# A nanobody against a TraR/DksA zinc finger protein

A lone tryptophan sits in a loop of the target, a TraR/DksA C4-type zinc finger protein from Actinomycetota. Around it, mostly on helices, lie hydrophobic and charged side chains that together form the site for a nanobody.

Target sequence: MTPAAEDIATSLEDKRVKLEAELALMSAPPESAGGISFGKRVGEGTSMAIERIEQVALHDDMQVLLKDVERALAKLDEGTYGECDVCGAEIPPERLEILPWAVLCVRDAAKK

Starting nanobody: EVQLVESGGGLVQAGGFLRLSCELRGSISYLGFHAWFRQAPGKEREFVAGMWDNTYYAEFVKGRFTISRDNAKSTVYLQMSSLKPEDTAIYFCARARDFVNDDNPDLVEYWGRGTQVTVSS

Every structure and outcome here is a computed prediction, with no measurement behind it. Numbering runs sequentially along each chain, without an antibody scheme. Each round makes substitutions in the baseline, the best nanobody so far, and residues belong to the nanobody unless marked as the target's.

## CDR3 and CDR1, on either side of the site

Round 1 changes leucine 107 to tyrosine in CDR3, where the leucine rests against target Val106 and Ala110. Predicted binding resembles that of the baseline, which stays. Tyrosine touches the same pair, so its extra bulk seems tolerated without adding anything.

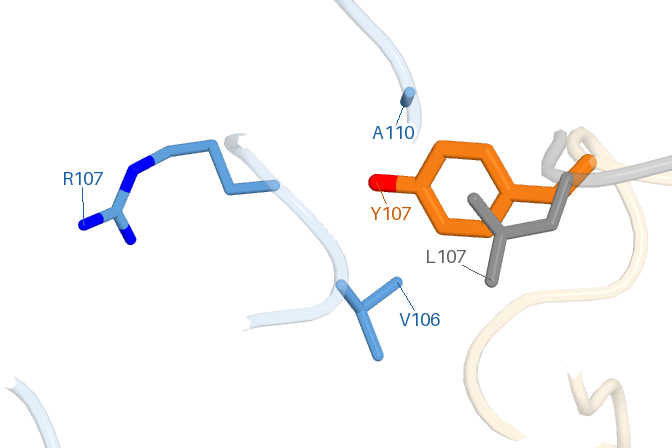
Leucine 107 (gray) to tyrosine (orange), with target Val106, Arg107 and Ala110 in blue. Dashes in these pictures mark polar contacts in a single prediction; some don't hold up in repeat predictions, and the text doesn't count them.

Round 2 changes serine 29 to valine in CDR1. The serine touches target Ala57 and Leu58 and hydrogen-bonds to target Asp61. The predicted outcome is essentially unchanged affinity. Valine makes no lasting contact and Tyr30 leaves target Leu58, but Ile28 moves onto that leucine, perhaps compensating.

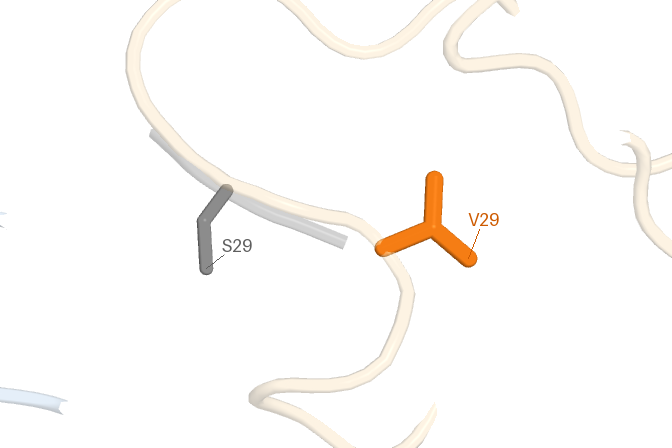
Serine 29 to valine, with the old binder laid onto the new pose and no target residue close enough to draw.

Round 3 changes aspartate 98 to arginine, at a CDR3 position that forms a salt bridge with target Arg95. With this substitution, the modelled complex weakens greatly. No reliable pose emerges, probably because an attraction becomes a repulsion between two positive charges.

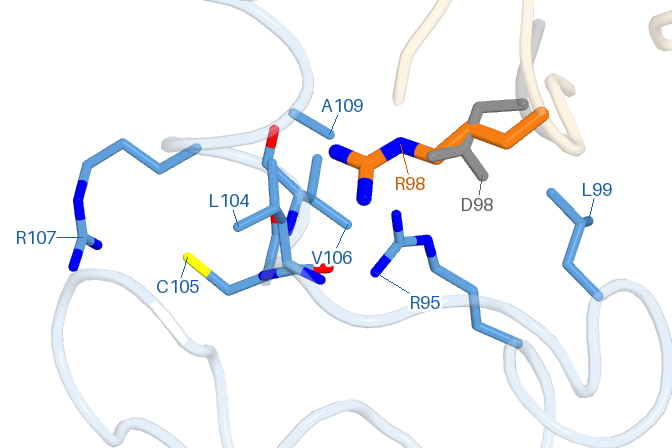
Aspartate 98 to arginine, laid onto the earlier pose near target Arg95, Leu99 and Val106.

Round 4 changes phenylalanine 99 to tyrosine in CDR3, where the ring lies against target Ile98. The prediction is no real change in binding. The ring still meets that isoleucine, and the hydroxyl finds no evident partner. Phe33 and Asn54 gain contacts while Leu107 loses its own.

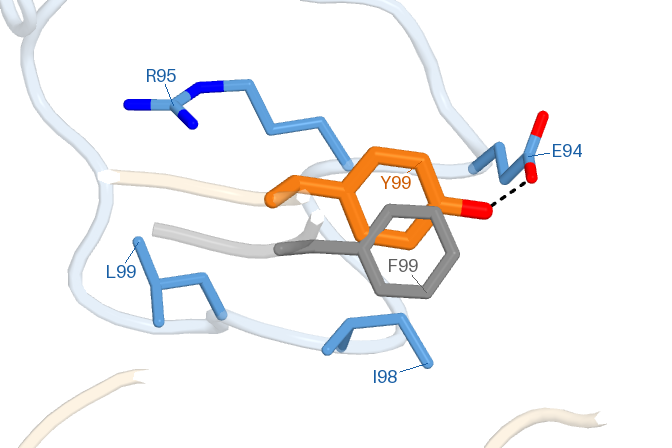
Phenylalanine 99 to tyrosine, beside target Glu94, Arg95, Ile98 and Leu99.

## Around the target's Leu58 and Trp101

Round 5 changes leucine 31 to phenylalanine in CDR1 and aspartate 53 to tryptophan in CDR2. The leucine nestles against target Leu58, Asp61 and Met62, and the aspartate pairs with target Lys15. Predicted binding trails far behind the baseline's, and the model finds no dependable pose. Crowding, the lost salt bridge or both could be responsible.

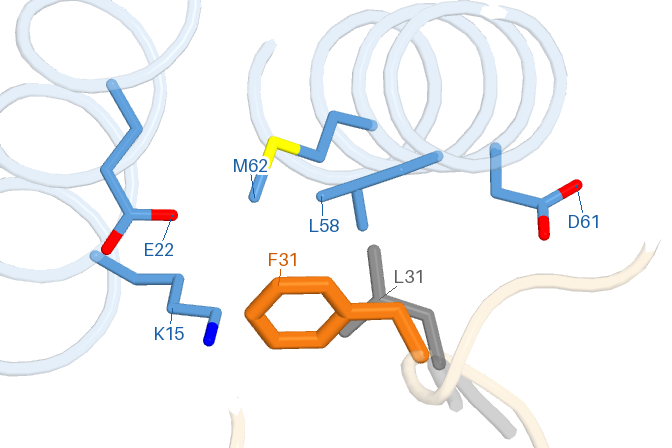
Leucine 31 to phenylalanine, among target Leu58, Asp61 and Met62.

Round 6 changes serine 27 to alanine in CDR1, where the serine only grazes target Ala57. Computed affinity is about the same. Alanine brushes target Ile53 and Ala57, suggesting a peripheral position. As in rounds 1 and 2, framework Ser74 loses its hydrogen bond to target Glu54 at no apparent cost.

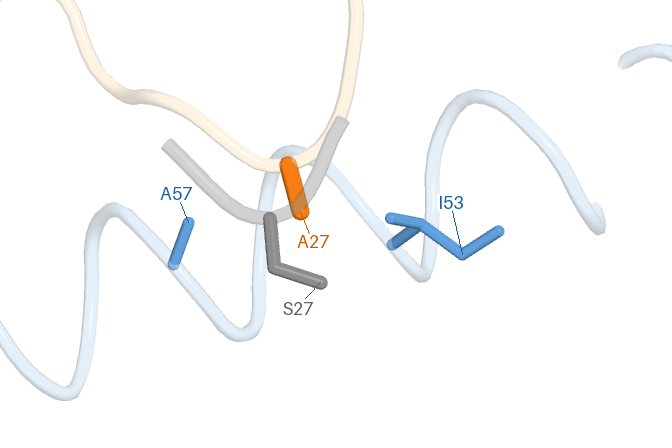
Serine 27 to alanine, near target Ile53 and Ala57.

Round 7 changes tryptophan 52 to phenylalanine in CDR2, where the indole lies against target Leu99 and Trp101. With this substitution, the modelled complex strengthens, and the variant becomes the baseline.

Phenylalanine keeps both partners. Phe33 now reaches target Leu99, and Asn54 touches target Ile98 and hydrogen-bonds to its backbone, although Ser74 and Leu107 lose their contacts. The smaller ring plausibly lets its neighbors settle closer while still covering the hydrophobic patch.

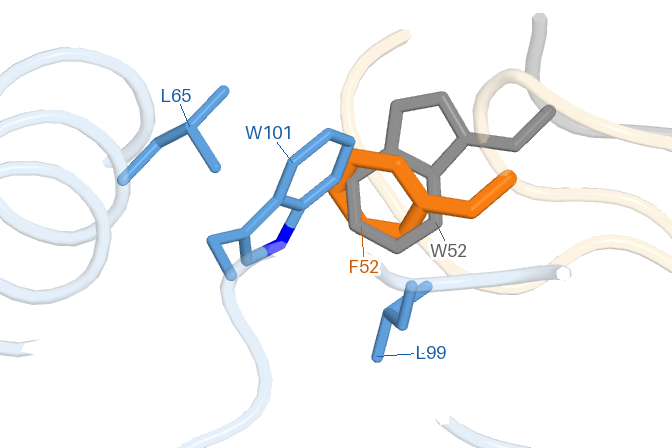
Tryptophan 52 to phenylalanine, with target Leu65, Leu99 and Trp101.

Round 8 changes proline 105 to glutamine, at a CDR3 position with no persistent target contact. Binding is predicted to be much the same, so proline stays. Glutamine also remains off the target, which likely explains the indifference, though Leu107 regains target Ala110.

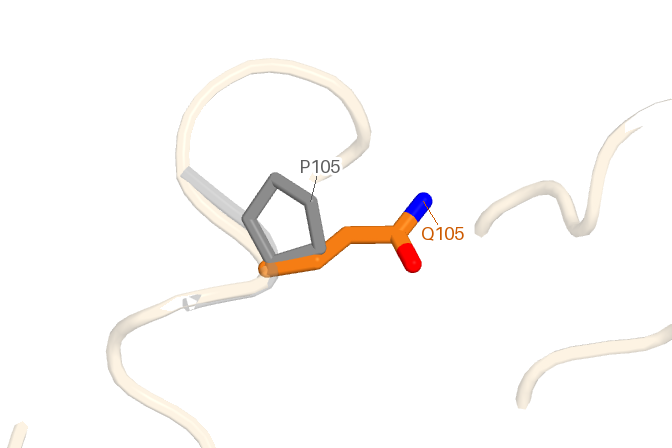
Proline 105 to glutamine, with no target residue close enough to draw.

Round 9 changes isoleucine 28 to phenylalanine and serine 29 to isoleucine. Ile28 skims target Ala57, while Ser29 touches target Ala57 and Leu58 and bonds to target Asp61. Predicted binding falls far short of the baseline's.

The pose shifts: Phe28 lands on target Leu58 and Met62, Ile29 holds nothing steadily, and both Tyr30 and Leu31 leave that leucine. Since valine at 29 is tolerated, the missing hydrogen bond alone is an unlikely explanation. The combined bulk may push CDR1 out of place.

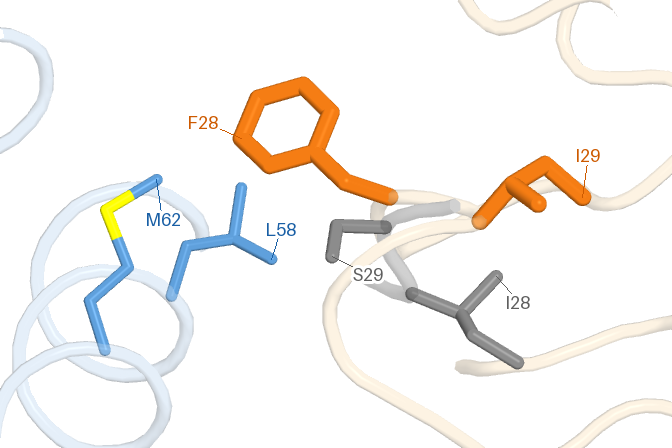
Isoleucine 28 to phenylalanine and serine 29 to isoleucine, with the old binder laid onto the new pose near target Leu58 and Met62.

## The target's Arg95 to Leu99 stretch and the helix facing CDR1

Round 10 changes asparagine 101 to threonine in CDR3, where the asparagine has no regular partner on the target. The expected outcome is no change in affinity. Threonine finds none either, consistent with a position outside the interface.

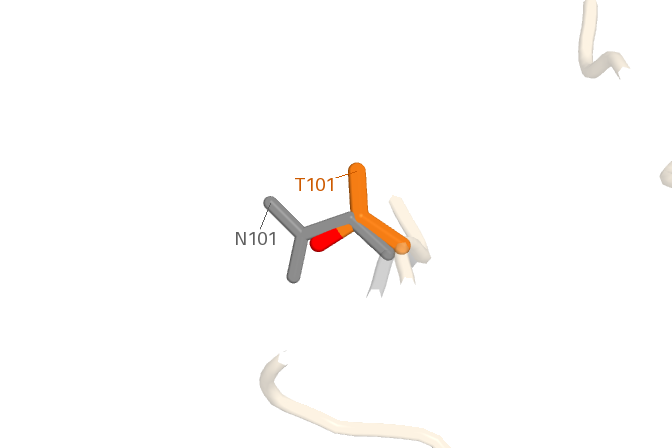
Asparagine 101 to threonine, with no target residue within drawing range.

Round 11 changes phenylalanine 33 to serine in CDR1, where the ring leans on target Leu99. With this substitution, the modelled complex weakens sharply and has no trustworthy pose. A small polar side chain probably leaves a gap against the leucine, and may also deprive the nanobody's loops of support.

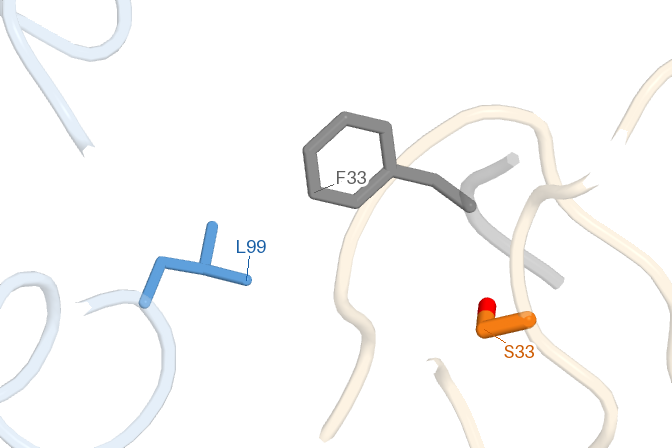
Phenylalanine 33 to serine, beside target Leu99.

Round 12 changes tyrosine 30 to valine in CDR1, where the tyrosine rests on target Leu58. The prediction is a worse binder. Valine keeps no stable contact, so it presumably lacks the ring's reach and broad packing face.

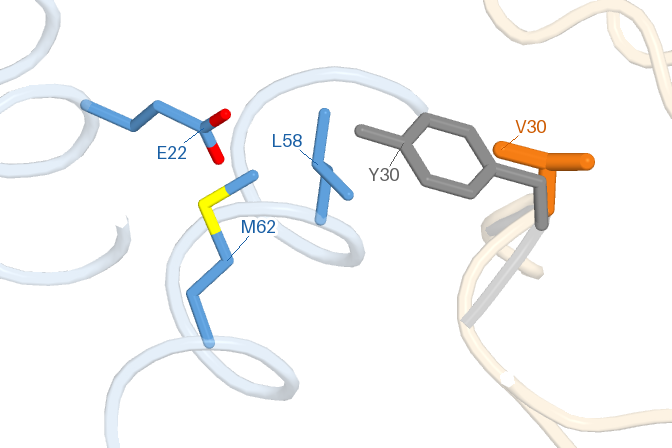
Tyrosine 30 to valine, with target Glu22, Leu58 and Met62.

Round 13 changes aspartate 98 to methionine. In this baseline, the aspartate pairs with target Arg95 and touches target Val106. Predicted binding lags far behind the baseline's, with no credible pose. Methionine introduces no charge repulsion, so together with round 3 this suggests that the salt bridge itself matters.

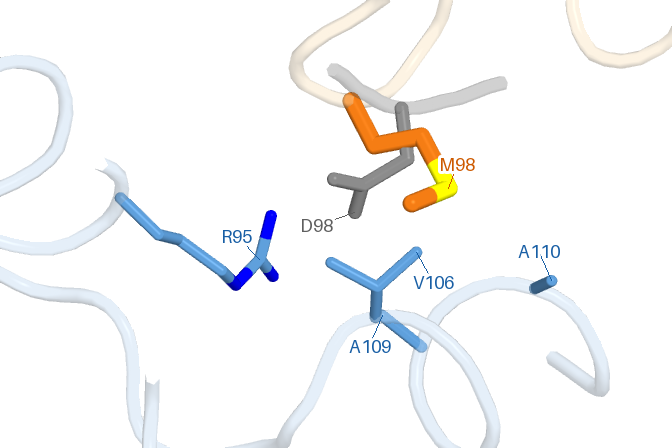
Aspartate 98 to methionine, near target Arg95, Val106, Ala109 and Ala110.

Round 14 changes glycine 26 to isoleucine in CDR1 and tyrosine 56 to phenylalanine in CDR2. The glycine scarcely meets target Glu54, and the tyrosine lies on target Ile98. The predicted outcome is a large loss of affinity, and the pose becomes uncertain. Glycine allows backbone shapes that isoleucine resists, but the lost tyrosine hydroxyl could also matter.

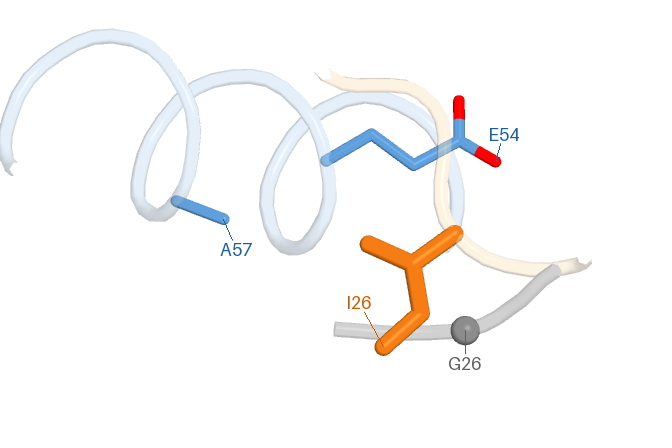
Glycine 26 to isoleucine, laid onto the earlier pose near target Glu54 and Ala57.

## CDR2 and position 30 of CDR1

Round 15 changes asparagine 54 to valine in CDR2. The asparagine touches target Ile98 and hydrogen-bonds to the backbone of target Glu97 and Ile98. The modelled complex holds about as before, and the baseline stays. Valine keeps only the packing, so the hydrogen bonds appear dispensable, or are offset by hydrophobic contact.

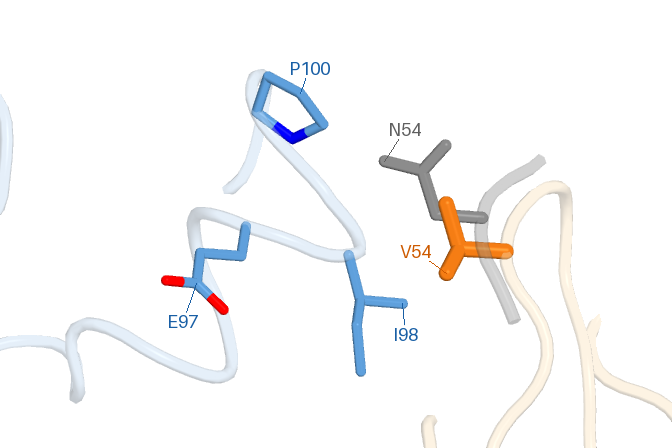
Asparagine 54 to valine, beside target Glu97, Ile98 and Pro100.

Round 16 changes tyrosine 30 to tryptophan and phenylalanine 52 to threonine. Tyr30 sits on target Leu58, and Phe52 on target Leu99 and Trp101. The prediction is a much worse binder.

Trp30 touches target Leu58 and Met62. Thr52 meets target Ile98 and Trp101 and bonds to the isoleucine's backbone, but both it and Phe33 lose target Leu99. Uncovering that leucine may be costly, though the two substitutions cannot be judged separately.

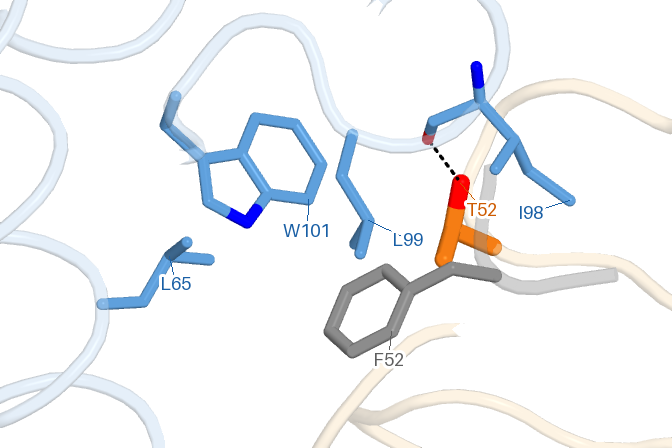
Phenylalanine 52 to threonine, with target Leu65, Ile98, Leu99 and Trp101.

Round 17 changes tyrosine 30 to leucine, again at the contact with target Leu58. Predicted binding is far below the baseline's. Like valine, leucine fails to hold the target, suggesting that hydrophobicity alone is insufficient. Arg97 also loses a hydrogen bond to the backbone of target Ala110, but the contacts do not clearly explain why leucine fares worse than valine.

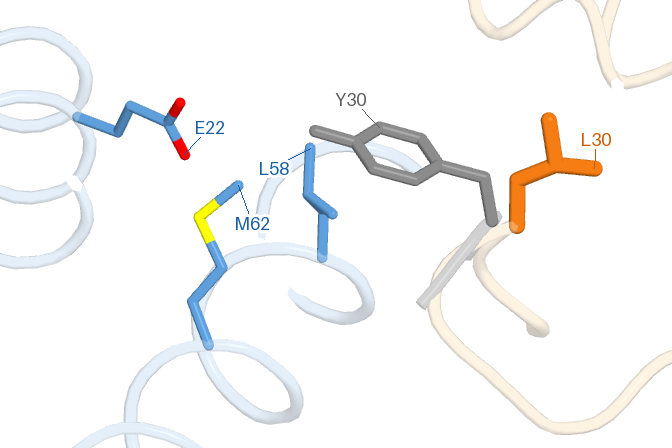
Tyrosine 30 to leucine, near target Glu22, Leu58 and Met62.

Round 18 changes tyrosine 56 to lysine and proline 105 to glutamine. Tyr56 lies on target Ile98, while Pro105 stays clear of the target. The predicted outcome is a gain of affinity, and both substitutions enter the baseline.

Lys56 lies along target Glu94 and forms a salt bridge with it. Phe99 gains target Glu94 and Arg95, and Phe33 moves from target Leu99 to Ile98. Gln105 makes no steady contact and is neutral alone in round 8, so the lysine's charge pairing is the likely source of the gain.

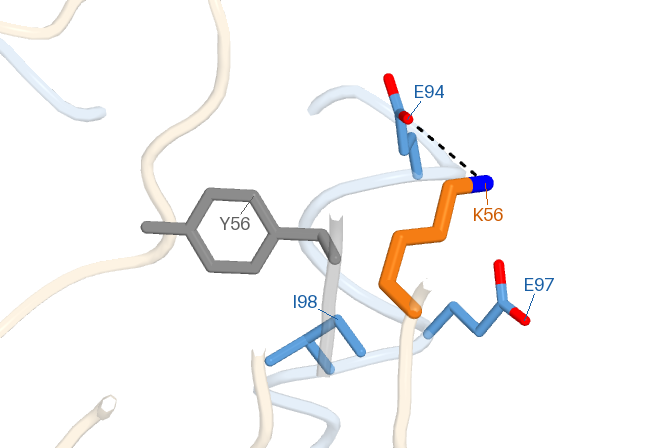
Tyrosine 56 to lysine, with target Glu94, Glu97 and Ile98.

## What the target wants from a binder

The best design overall combines tryptophan 52 to phenylalanine, tyrosine 56 to lysine and proline 105 to glutamine. It has a confidently modelled interface and is predicted to bind far better than the starting nanobody.

Final nanobody: EVQLVESGGGLVQAGGFLRLSCELRGSISYLGFHAWFRQAPGKEREFVAGMFDNTKYAEFVKGRFTISRDNAKSTVYLQMSSLKPEDTAIYFCARARDFVNDDNQDLVEYWGRGTQVTVSS

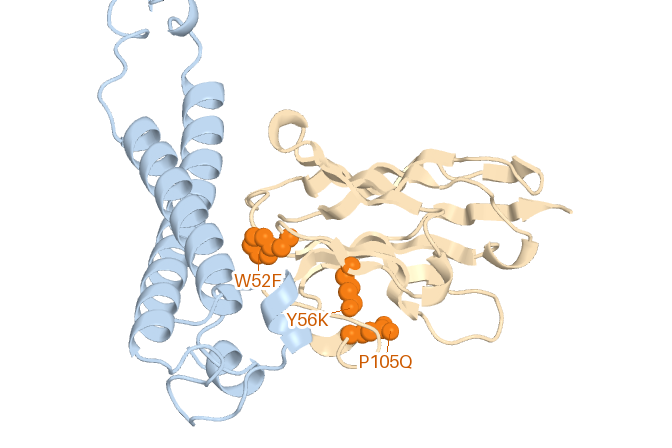
The final complex, with the target pale blue, the binder pale orange and side chains that differ from the start as orange spheres.

The predictions favor covering two hydrophobic patches. On the target's Ile98, Leu99 and Trp101, they favor aromatic rings at 33, 52 and 99, with phenylalanine preferred to tryptophan at 52. Around the target's Leu58 and Met62, they favor tyrosine at 30, beside Leu31, which is never tested alone.

They also favor complementary charges: aspartate at 98 for target Arg95 and lysine at 56 for target Glu94. Asp53 pairs with target Lys15, though its separate contribution is unknown. Positions 27, 29, 54, 101, 105 and 107 tolerate the single substitutions tried.

The predictions argue against removing the acid at 98, shrinking Phe33 to serine, or replacing Tyr30 with an aliphatic side chain. Extra bulk in CDR1 also warrants caution, although that evidence comes only from paired substitutions.